The target was a Rop-like protein from Pseudomonadota, with the sequence: MTDEELKKLEKEVKKAKRLAGEAAMELHDLIEDRLPDAYGELMAVAQNTYEACKVWDEANQKFLAASAATA

The starting binder was a nanobody (VHH) of 118 residues: EVQLVESGGGVVQPGRSLRLSCAASGYRISRSVLHWVRQAPGKGLEWIGNIEEGGPTNYNPSLKSLVTISRDDSTNTLYLQMNSLRAEDTAIYYCARQNYYSDELAYWGKGTLVTVSS

The predicted pose of the binder on its target:
């Protein structure tokens, strides 16, 4: 794994973490300010947050594996 | 929908003070980290400071003696107090909400223009 390839993986982790954070903010705001009226959105918003966190976890595991292999 | 609306900008003379407001809607500001950032004409963004959940504040060291950040949870409003204004403080001033999992800013207001001119 080249240094450039490792930096690309690190950038993907940072992007995924940012997108997971945005999804988590949407879920938080739904719970705190819009329920019970907007309960019909809850399952979709929660699923989106779950998927964004899963993308982050997958990117993070790939980066950690690549980092260990080059150390 | 989360919205941040800055106000209180205008033309002021050097040496005077000015307080900017950032009215938030769509969420409660007590539950987030909020920032003030400015952009002078033709320049990049300059971080002014933030206020954390619970109330602690942090400031750009070059501006620390000139600015104070506060919020009023009952009106859901963030404030920036600026003192001893100088011509170099002329800028568009933005409030912004920090991402939950990074130190990047996720939601920005449209900005309010402050012009310091004699």
């Amino acid at each position: 794994m080249t240094d450039e390839e490792l930096k690309k993986l690190e950038k993907e982790v940072k992007k995924a973490k940012r997108l997971a954070g945005e999804a988590a903010m949407e879920l938080h705001d739904l719970i705190e300010d819009r329920l019970p009226d907007a309960y019909g959105e809850l399952m979709a918003v929660a699923q989106n947050t779950y998927e964004a966190c899963k993308v982050w976890d997958e990117a993070n595991q790939k980066f950690l594996a690549a980092s260990a292999a080059t150390a | 929908e989360v919205q941040l609306v800055e106000s209180g900008g205008g033309v002021v003379q050097p040496g005077r003070s000015l307080r900017l407001s950032c009215a938030a809607s769509g969420y409660r500001i007590s539950r987030s980290v909020l920032h003030w950032v400015r952009q002078a004409p033709g320049k990049g963004l300059e971080w002014i400071g933030n206020i954390e959940e619970g109330g602690p504040t942090n400031y750009n060291p070059s501006l620390k003696s000139l600015v104070t950040i506060s919020r009023d949870d009952s009106t859901n409003t963030l404030y920036l107090q600026m003192n001893s204004l100088r011509a170099e403080d002329t800028a568009i001033y933005y409030c912004a909400r920090q991402n939950y999992y990074s130190d990047e800013l996720a939601y920005w207001g449209k900005g309010t223009l402050v012009t310091v001119s004699s």

The site was a helical surface of the target running from Lys17 to Asp33. Lys17 and Arg18 formed a basic end, Ala20, Gly21, Ala24 and Met25 a nonpolar middle, and His28 led into an acidic end made of Asp29, Glu32 and Asp33. The binder's CDR3 loop covered most of this stretch, while CDR1 met the acidic end. Residues are numbered sequentially along each chain, without an antibody numbering scheme.

Each variant was ranked against the baseline, meaning the best design up to that point. All structures and outcomes described here were computed, and none was measured.

## Design 1: positions 31 and 100

Changing the binder's Arg31 to Asn and Tyr100 to Arg was predicted to be very harmful. In the starting design, Arg31 of CDR1 lay against target His28 and formed a salt bridge with Glu32. Tyr100 of CDR3 covered target Ala24, Met25 and His28, and hydrogen bonded to the histidine. The variant could not be placed reliably on the target, so its contacts were unknown. A flexible, charged arginine probably suited this largely nonpolar patch poorly, but the two changes were not separated.

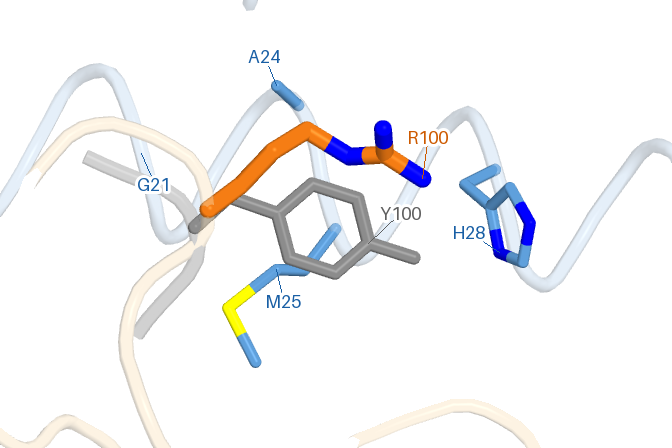
The binder's Tyr100 to Arg change is shown with the old side chain in gray, the new one in orange, and target Gly21, Ala24, Met25 and His28 in blue. In every panel, a dashed line is a polar contact in that particular model; the text goes by what most predictions agree on, which may be fewer bonds.

## Design 2: position 31

Arg31 to Phe, made alone, scored far below the baseline. No dependable binding arrangement emerged. Phenylalanine could not reproduce the salt bridge to target Glu32, and it brought a rigid hydrophobic ring to a polar part of the site. This design could not distinguish the cost of the lost charge from that of the added ring.

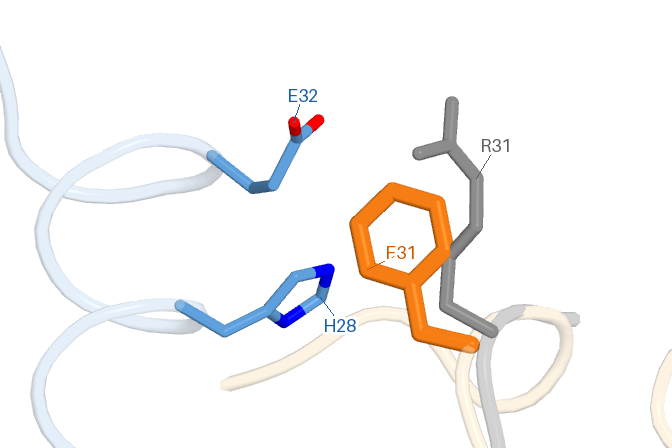
Arg31 to Phe is overlaid on the baseline pose beside target His28 and Glu32.

## Design 3: positions 27 and 101

Tyr27 to Trp together with Tyr101 to Asp was predicted to be severely damaging. Tyr27 of CDR1 had rested on target Asp29 and made a backbone hydrogen bond to Asp33, while Tyr101 of CDR3 had lain across target Lys17, Ala20, Gly21 and Ala24. The new complex was too uncertain to interpret. Burying a carboxylate against alanine and glycine would be expected to be costly, although the larger ring at position 27 may also have contributed.

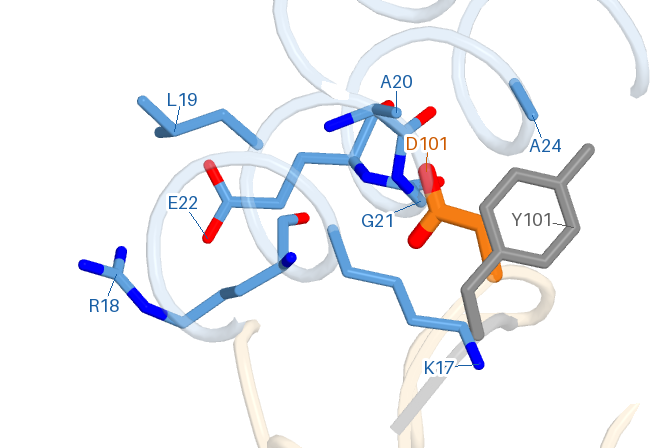
Tyr101 to Asp is superimposed on the baseline pose, with target residues including Lys17, Ala20, Gly21 and Ala24.

## Design 4: positions 97 and 101

The combination of Arg97 to Lys and Tyr101 to Pro was predicted to be strongly deleterious. Arg97, at the base of CDR3, had leaned on target Met25 and formed a salt bridge with Asp29. Lysine kept the charge but lacked the flat guanidinium group, and proline removed the aromatic ring while restricting the loop backbone. Either could have been responsible, and the model gave no trustworthy placement from which to judge.

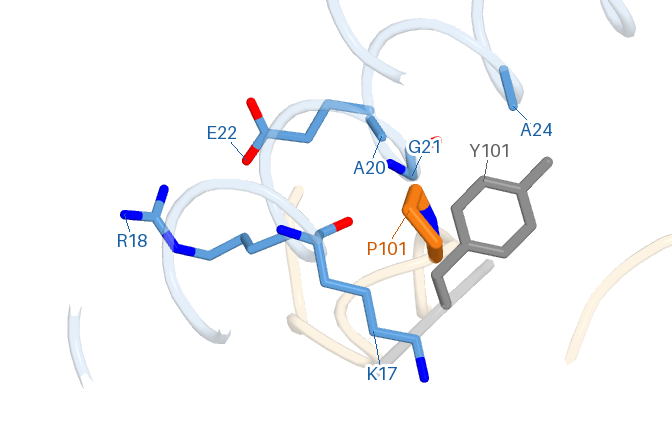
Tyr101 to Pro is laid onto the baseline pose near target Lys17, Ala20, Gly21 and Ala24.

## Design 5: positions 26 and 97

With Gly26 to His and Arg97 to His, the binder scored far below the baseline. Gly26 of CDR1 had only grazed target Asp29 and Asp33, and the variant's contacts could not be assigned. Histidine is shorter than arginine and mostly uncharged at neutral pH, so it was unlikely to preserve the bridge from position 97 to target Asp29. Replacing the flexible glycine may also have strained CDR1.

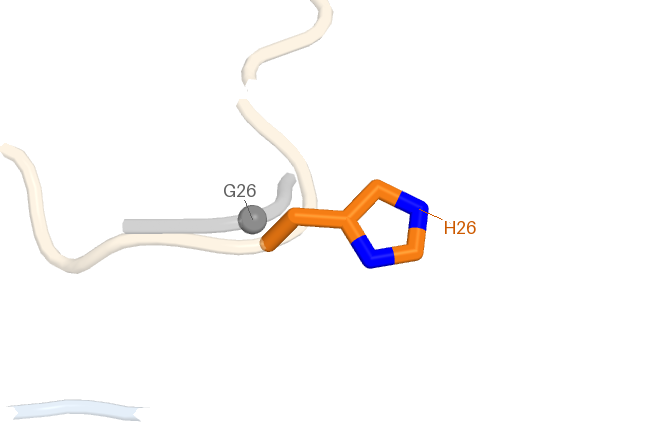
Gly26 to His is overlaid on the baseline pose, with no target residue near enough to be drawn.

## Design 6: position 101

Tyr101 to Asn was predicted to be highly damaging on its own. The binder no longer settled into a credible position. The small side chains of target Ala20 and Ala24, together with Gly21, left a shallow surface that the tyrosine ring had covered. A short polar amide presumably could not do the same, suggesting that loss of this ring might also have sufficed to explain designs 3 and 4.

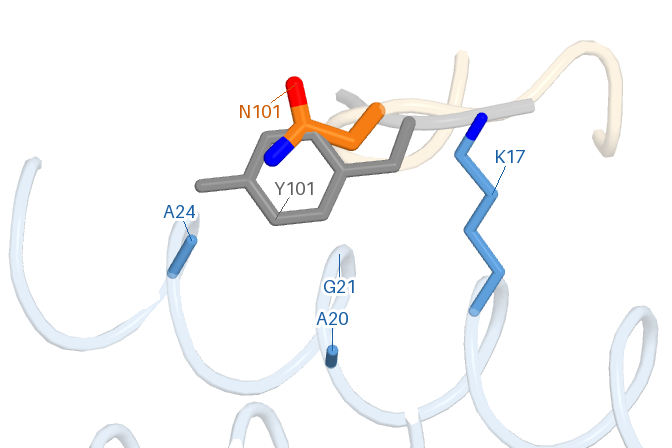
Tyr101 to Asn is placed on the baseline pose against target Lys17, Ala20, Gly21 and Ala24.

## Design 7: positions 26 and 100

Pairing Gly26 to Ala with Tyr100 to Ser was predicted to be very harmful. The resulting geometry was unreliable. Serine retained a hydroxyl, but was probably too short to span target Ala24 and Met25 or reach His28 as tyrosine had. An effect of the added methyl group at position 26, on the rim of the interface, could not be excluded.

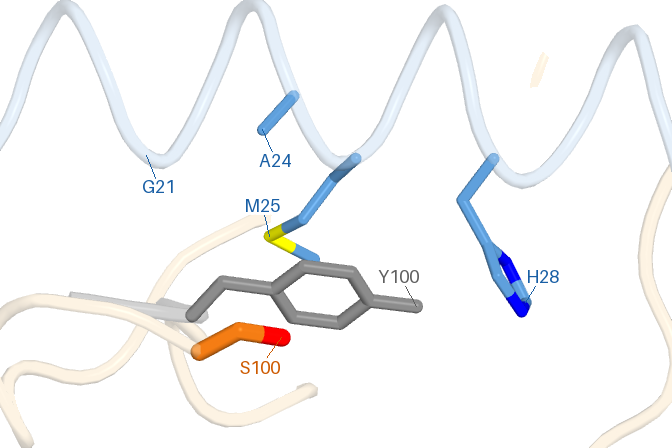
Tyr100 to Ser is shown with target Gly21, Ala24, Met25 and His28.

## Design 8: positions 99 and 102

The CDR3 changes Asn99 to Asp and Ser102 to Tyr together scored far below the baseline. Asn99 had sat against target Gly21 and hydrogen bonded to the backbone of Arg18, a residue that Ser102 only brushed. No convincing complex was obtained. Aspartate resembles asparagine in shape but cannot ordinarily donate a hydrogen bond to a backbone carbonyl, which offered one explanation. Crowding by the much larger tyrosine offered another.

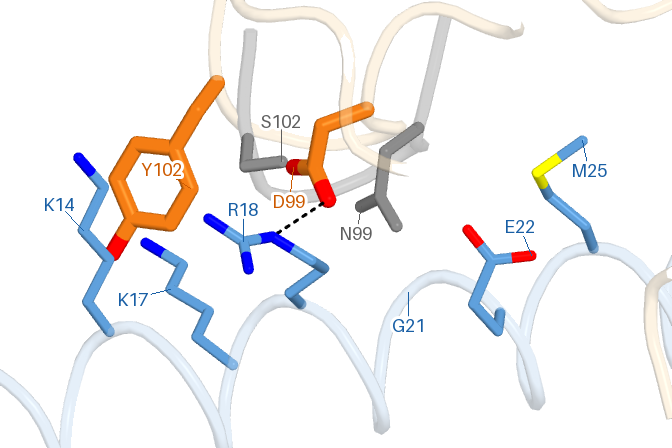
Asn99 to Asp and Ser102 to Tyr appear with target residues including Lys17, Arg18, Gly21 and Glu22.

## Design 9: positions 31 and 101

Arg31 to Ser combined with Tyr101 to Phe was predicted to be beneficial, and this design replaced the starting sequence as the baseline. Ser31 gave up the salt bridge and made only glancing contact with target His28 and Glu32, while the binder's Arg28 came to rest against Glu32. Phe101 covered target Lys17, Ala20, Gly21 and Ala24 just as tyrosine had.

A ring without a hydroxyl may have suited that nonpolar patch better, but neither change could be credited individually. Because the Arg31 salt bridge was dispensable here, the result of design 2 more plausibly reflected the bulky ring introduced there.

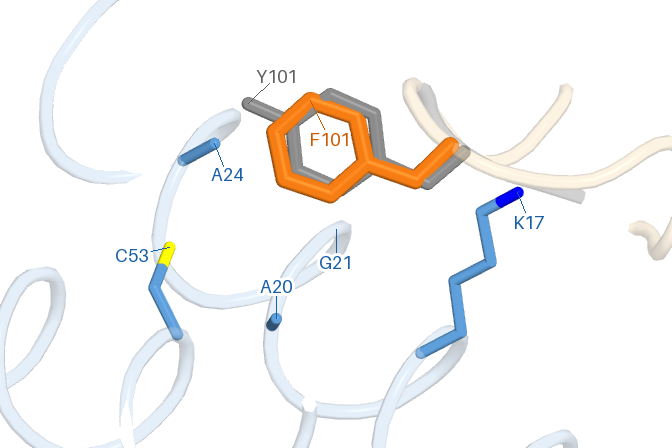
Tyr101 to Phe is shown among target Lys17, Ala20, Gly21, Ala24 and Cys53.

## Design 10: positions 97 and 101

Applied to the new baseline, Arg97 to Tyr and Phe101 to Tyr were predicted to be strongly deleterious. The binder's placement became uncertain. Since Tyr101 had supported a well-defined interface in the starting design, position 97 was the likelier cause. Tyrosine there could offer target Met25 a nonpolar face, but had no positive charge to pair with Asp29.

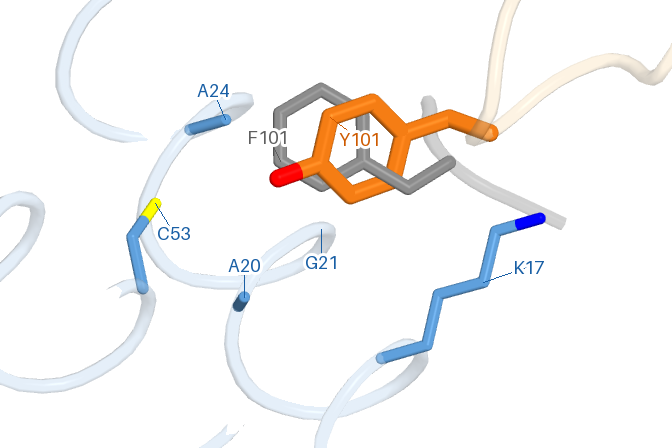
Phe101 to Tyr is shown beside target Lys17, Ala20, Gly21, Ala24 and Cys53.

## Design 11: position 102

The single change Ser102 to Thr was predicted to be advantageous and was carried forward. Ser102 had made no consistent contact in the baseline, whereas Thr102 nestled against target Lys17 and Arg18. Both of these basic residues carry their charges on long hydrocarbon stems. Threonine's extra methyl group probably gave those stems a surface to meet while adding little bulk to the loop.

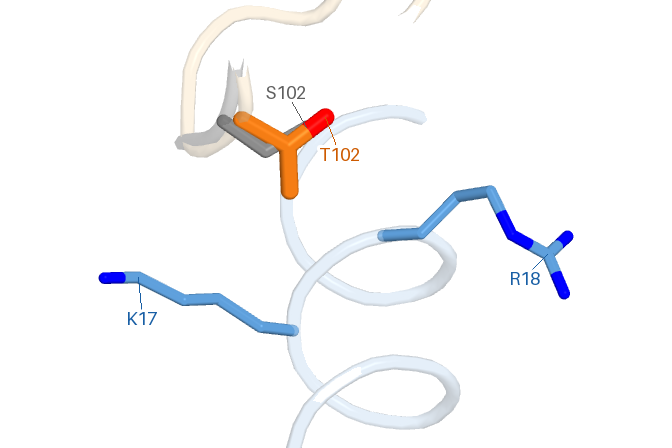
Ser102 to Thr is shown next to target Lys17 and Arg18.

## Design 12: positions 34 and 104

Leu34 to Met with Glu104 to Asp scored above the baseline, and both changes were retained. In CDR3, Asp104 kept the salt bridge that glutamate had made with target Arg18 and also packed against that residue. Position 34 in CDR1 had no lasting contact with the target before or after. The gain could have come from the shorter acid or from an adjustment within the nanobody.

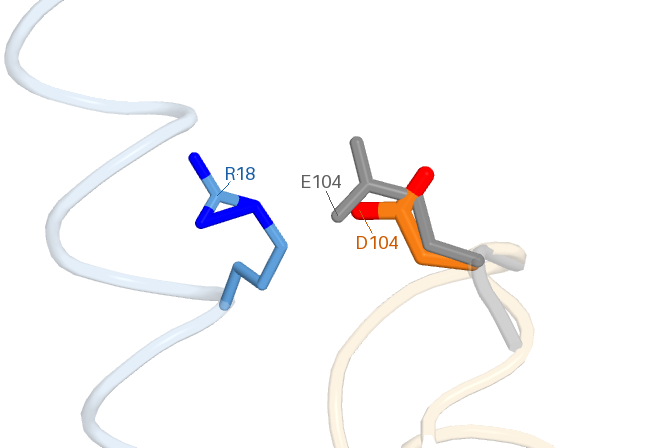
Glu104 to Asp is shown with target Arg18.

## Design 13: positions 101 and 102

Reverting Phe101 to Tyr and Thr102 to Ser was predicted to be harmful, so the baseline stood. The ring at position 101 met the same target residues as before, but Ser102 lost the contact with target Lys17 and only skimmed Arg18. This agreed with the benefit of threonine in design 11, although the tyrosine hydroxyl may have carried a cost of its own.

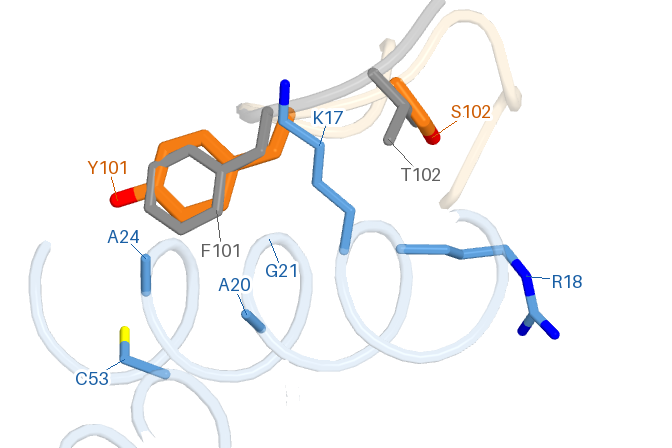
Phe101 to Tyr and Thr102 to Ser appear with target Lys17, Arg18, Ala20, Gly21, Ala24 and Cys53.

## Design 14: positions 97 and 100

Arg97 to Tyr alongside Tyr100 to Ala was predicted to be severely damaging. The variant had no well-supported orientation on the target. It lacked both the charge that had paired with target Asp29 and the ring that had covered Ala24, Met25 and His28. Both losses probably mattered, though their shares were unknown.

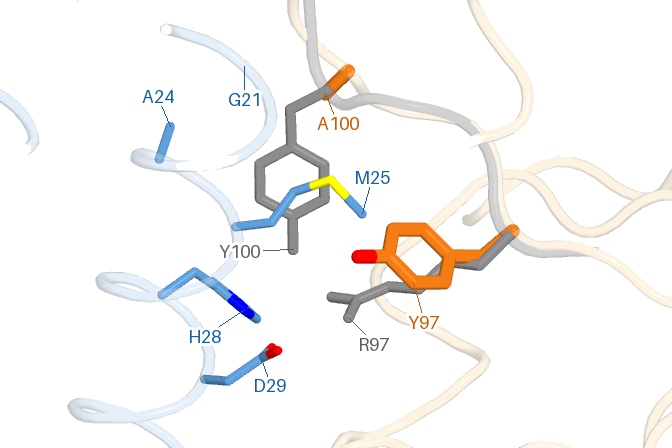
Arg97 to Tyr and Tyr100 to Ala are overlaid on the baseline pose with target Gly21, Ala24, Met25, His28 and Asp29.

## Design 15: position 104

Returning Asp104 to Glu was predicted to be neutral, and the baseline kept aspartate. The salt bridge to target Arg18 persisted while the additional packing disappeared, so the length of the acid seemed to matter little. By inference, Leu34 to Met was the more likely source of the gain in design 12, an effect that the interface contacts did not explain.

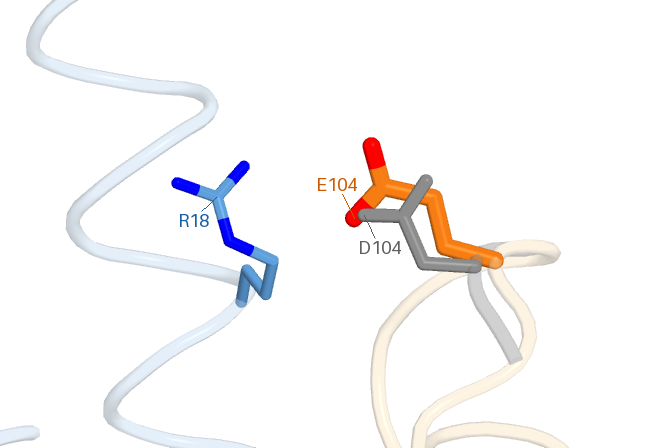
Asp104 to Glu is shown beside target Arg18.

## Design 16: positions 99 and 101

A variant carrying Asn99 to Gln and Phe101 to Asn scored far below the baseline. Its contacts could not be established. As in design 6, asparagine replaced the ring that had covered target Lys17, Ala20, Gly21 and Ala24, which may have been cause enough. The longer amide at position 99 might also have misaligned the hydrogen bond to the backbone of target Arg18.

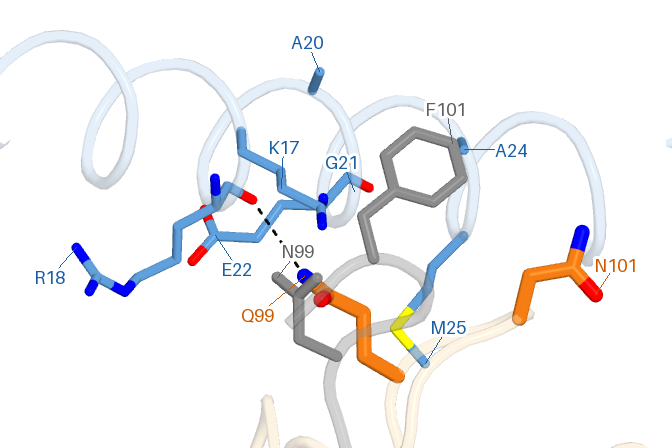
Asn99 to Gln and Phe101 to Asn appear with target residues including Lys17, Arg18, Ala20, Gly21 and Ala24.

## The preferred design and the needs of the site

Design 12 ranked best overall and scored far above the starting binder, from which it differed by Ser31, Met34, Phe101, Thr102 and Asp104. Its interface was predicted with confidence.

Its sequence was: EVQLVESGGGVVQPGRSLRLSCAASGYRISSSVMHWVRQAPGKGLEWIGNIEEGGPTNYNPSLKSLVTISRDDSTNTLYLQMNSLRAEDTAIYYCARQNYFTDDLAYWGKGTLVTVSS

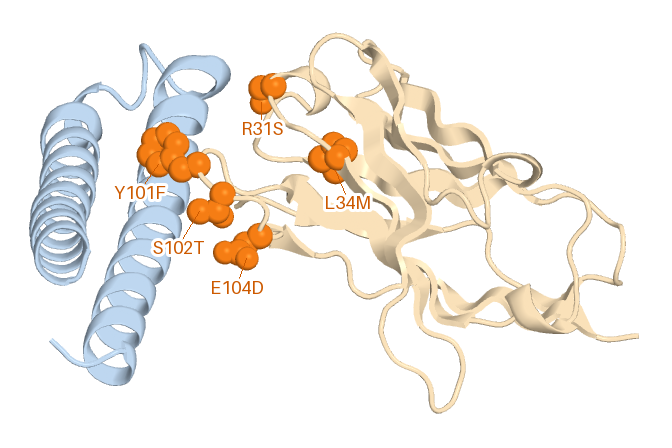
The whole final complex is shown with the target in pale blue, the binder in pale orange, and the side chains that differ from the start as orange spheres.

The predictions favored a CDR3 that laid aromatic rings over the middle of the target site and placed a complementary charge toward each end. Binder Tyr100 covered target Ala24 and Met25 and hydrogen bonded to His28, while Phe101, or tyrosine in its place, covered the shallow patch around target Gly21. Binder Arg97 paired with target Asp29, and either acid at position 104 paired with target Arg18. Asn99 supplied a hydrogen bond to the target backbone, and threonine was preferred to serine at position 102. Binder Ala106 and Tyr107 also met target Met25 but were never varied. In CDR1, Tyr27 and Arg28 contacted the acidic end, a small serine sufficed at position 31, and Met34 probably helped indirectly.

The predictions argued most directly against a small polar residue at position 101 and phenylalanine at position 31. Every design that replaced Arg97, Asn99, Tyr100 or Gly26 also scored far below its baseline, always with a second change present, so keeping those residues was the cautious reading.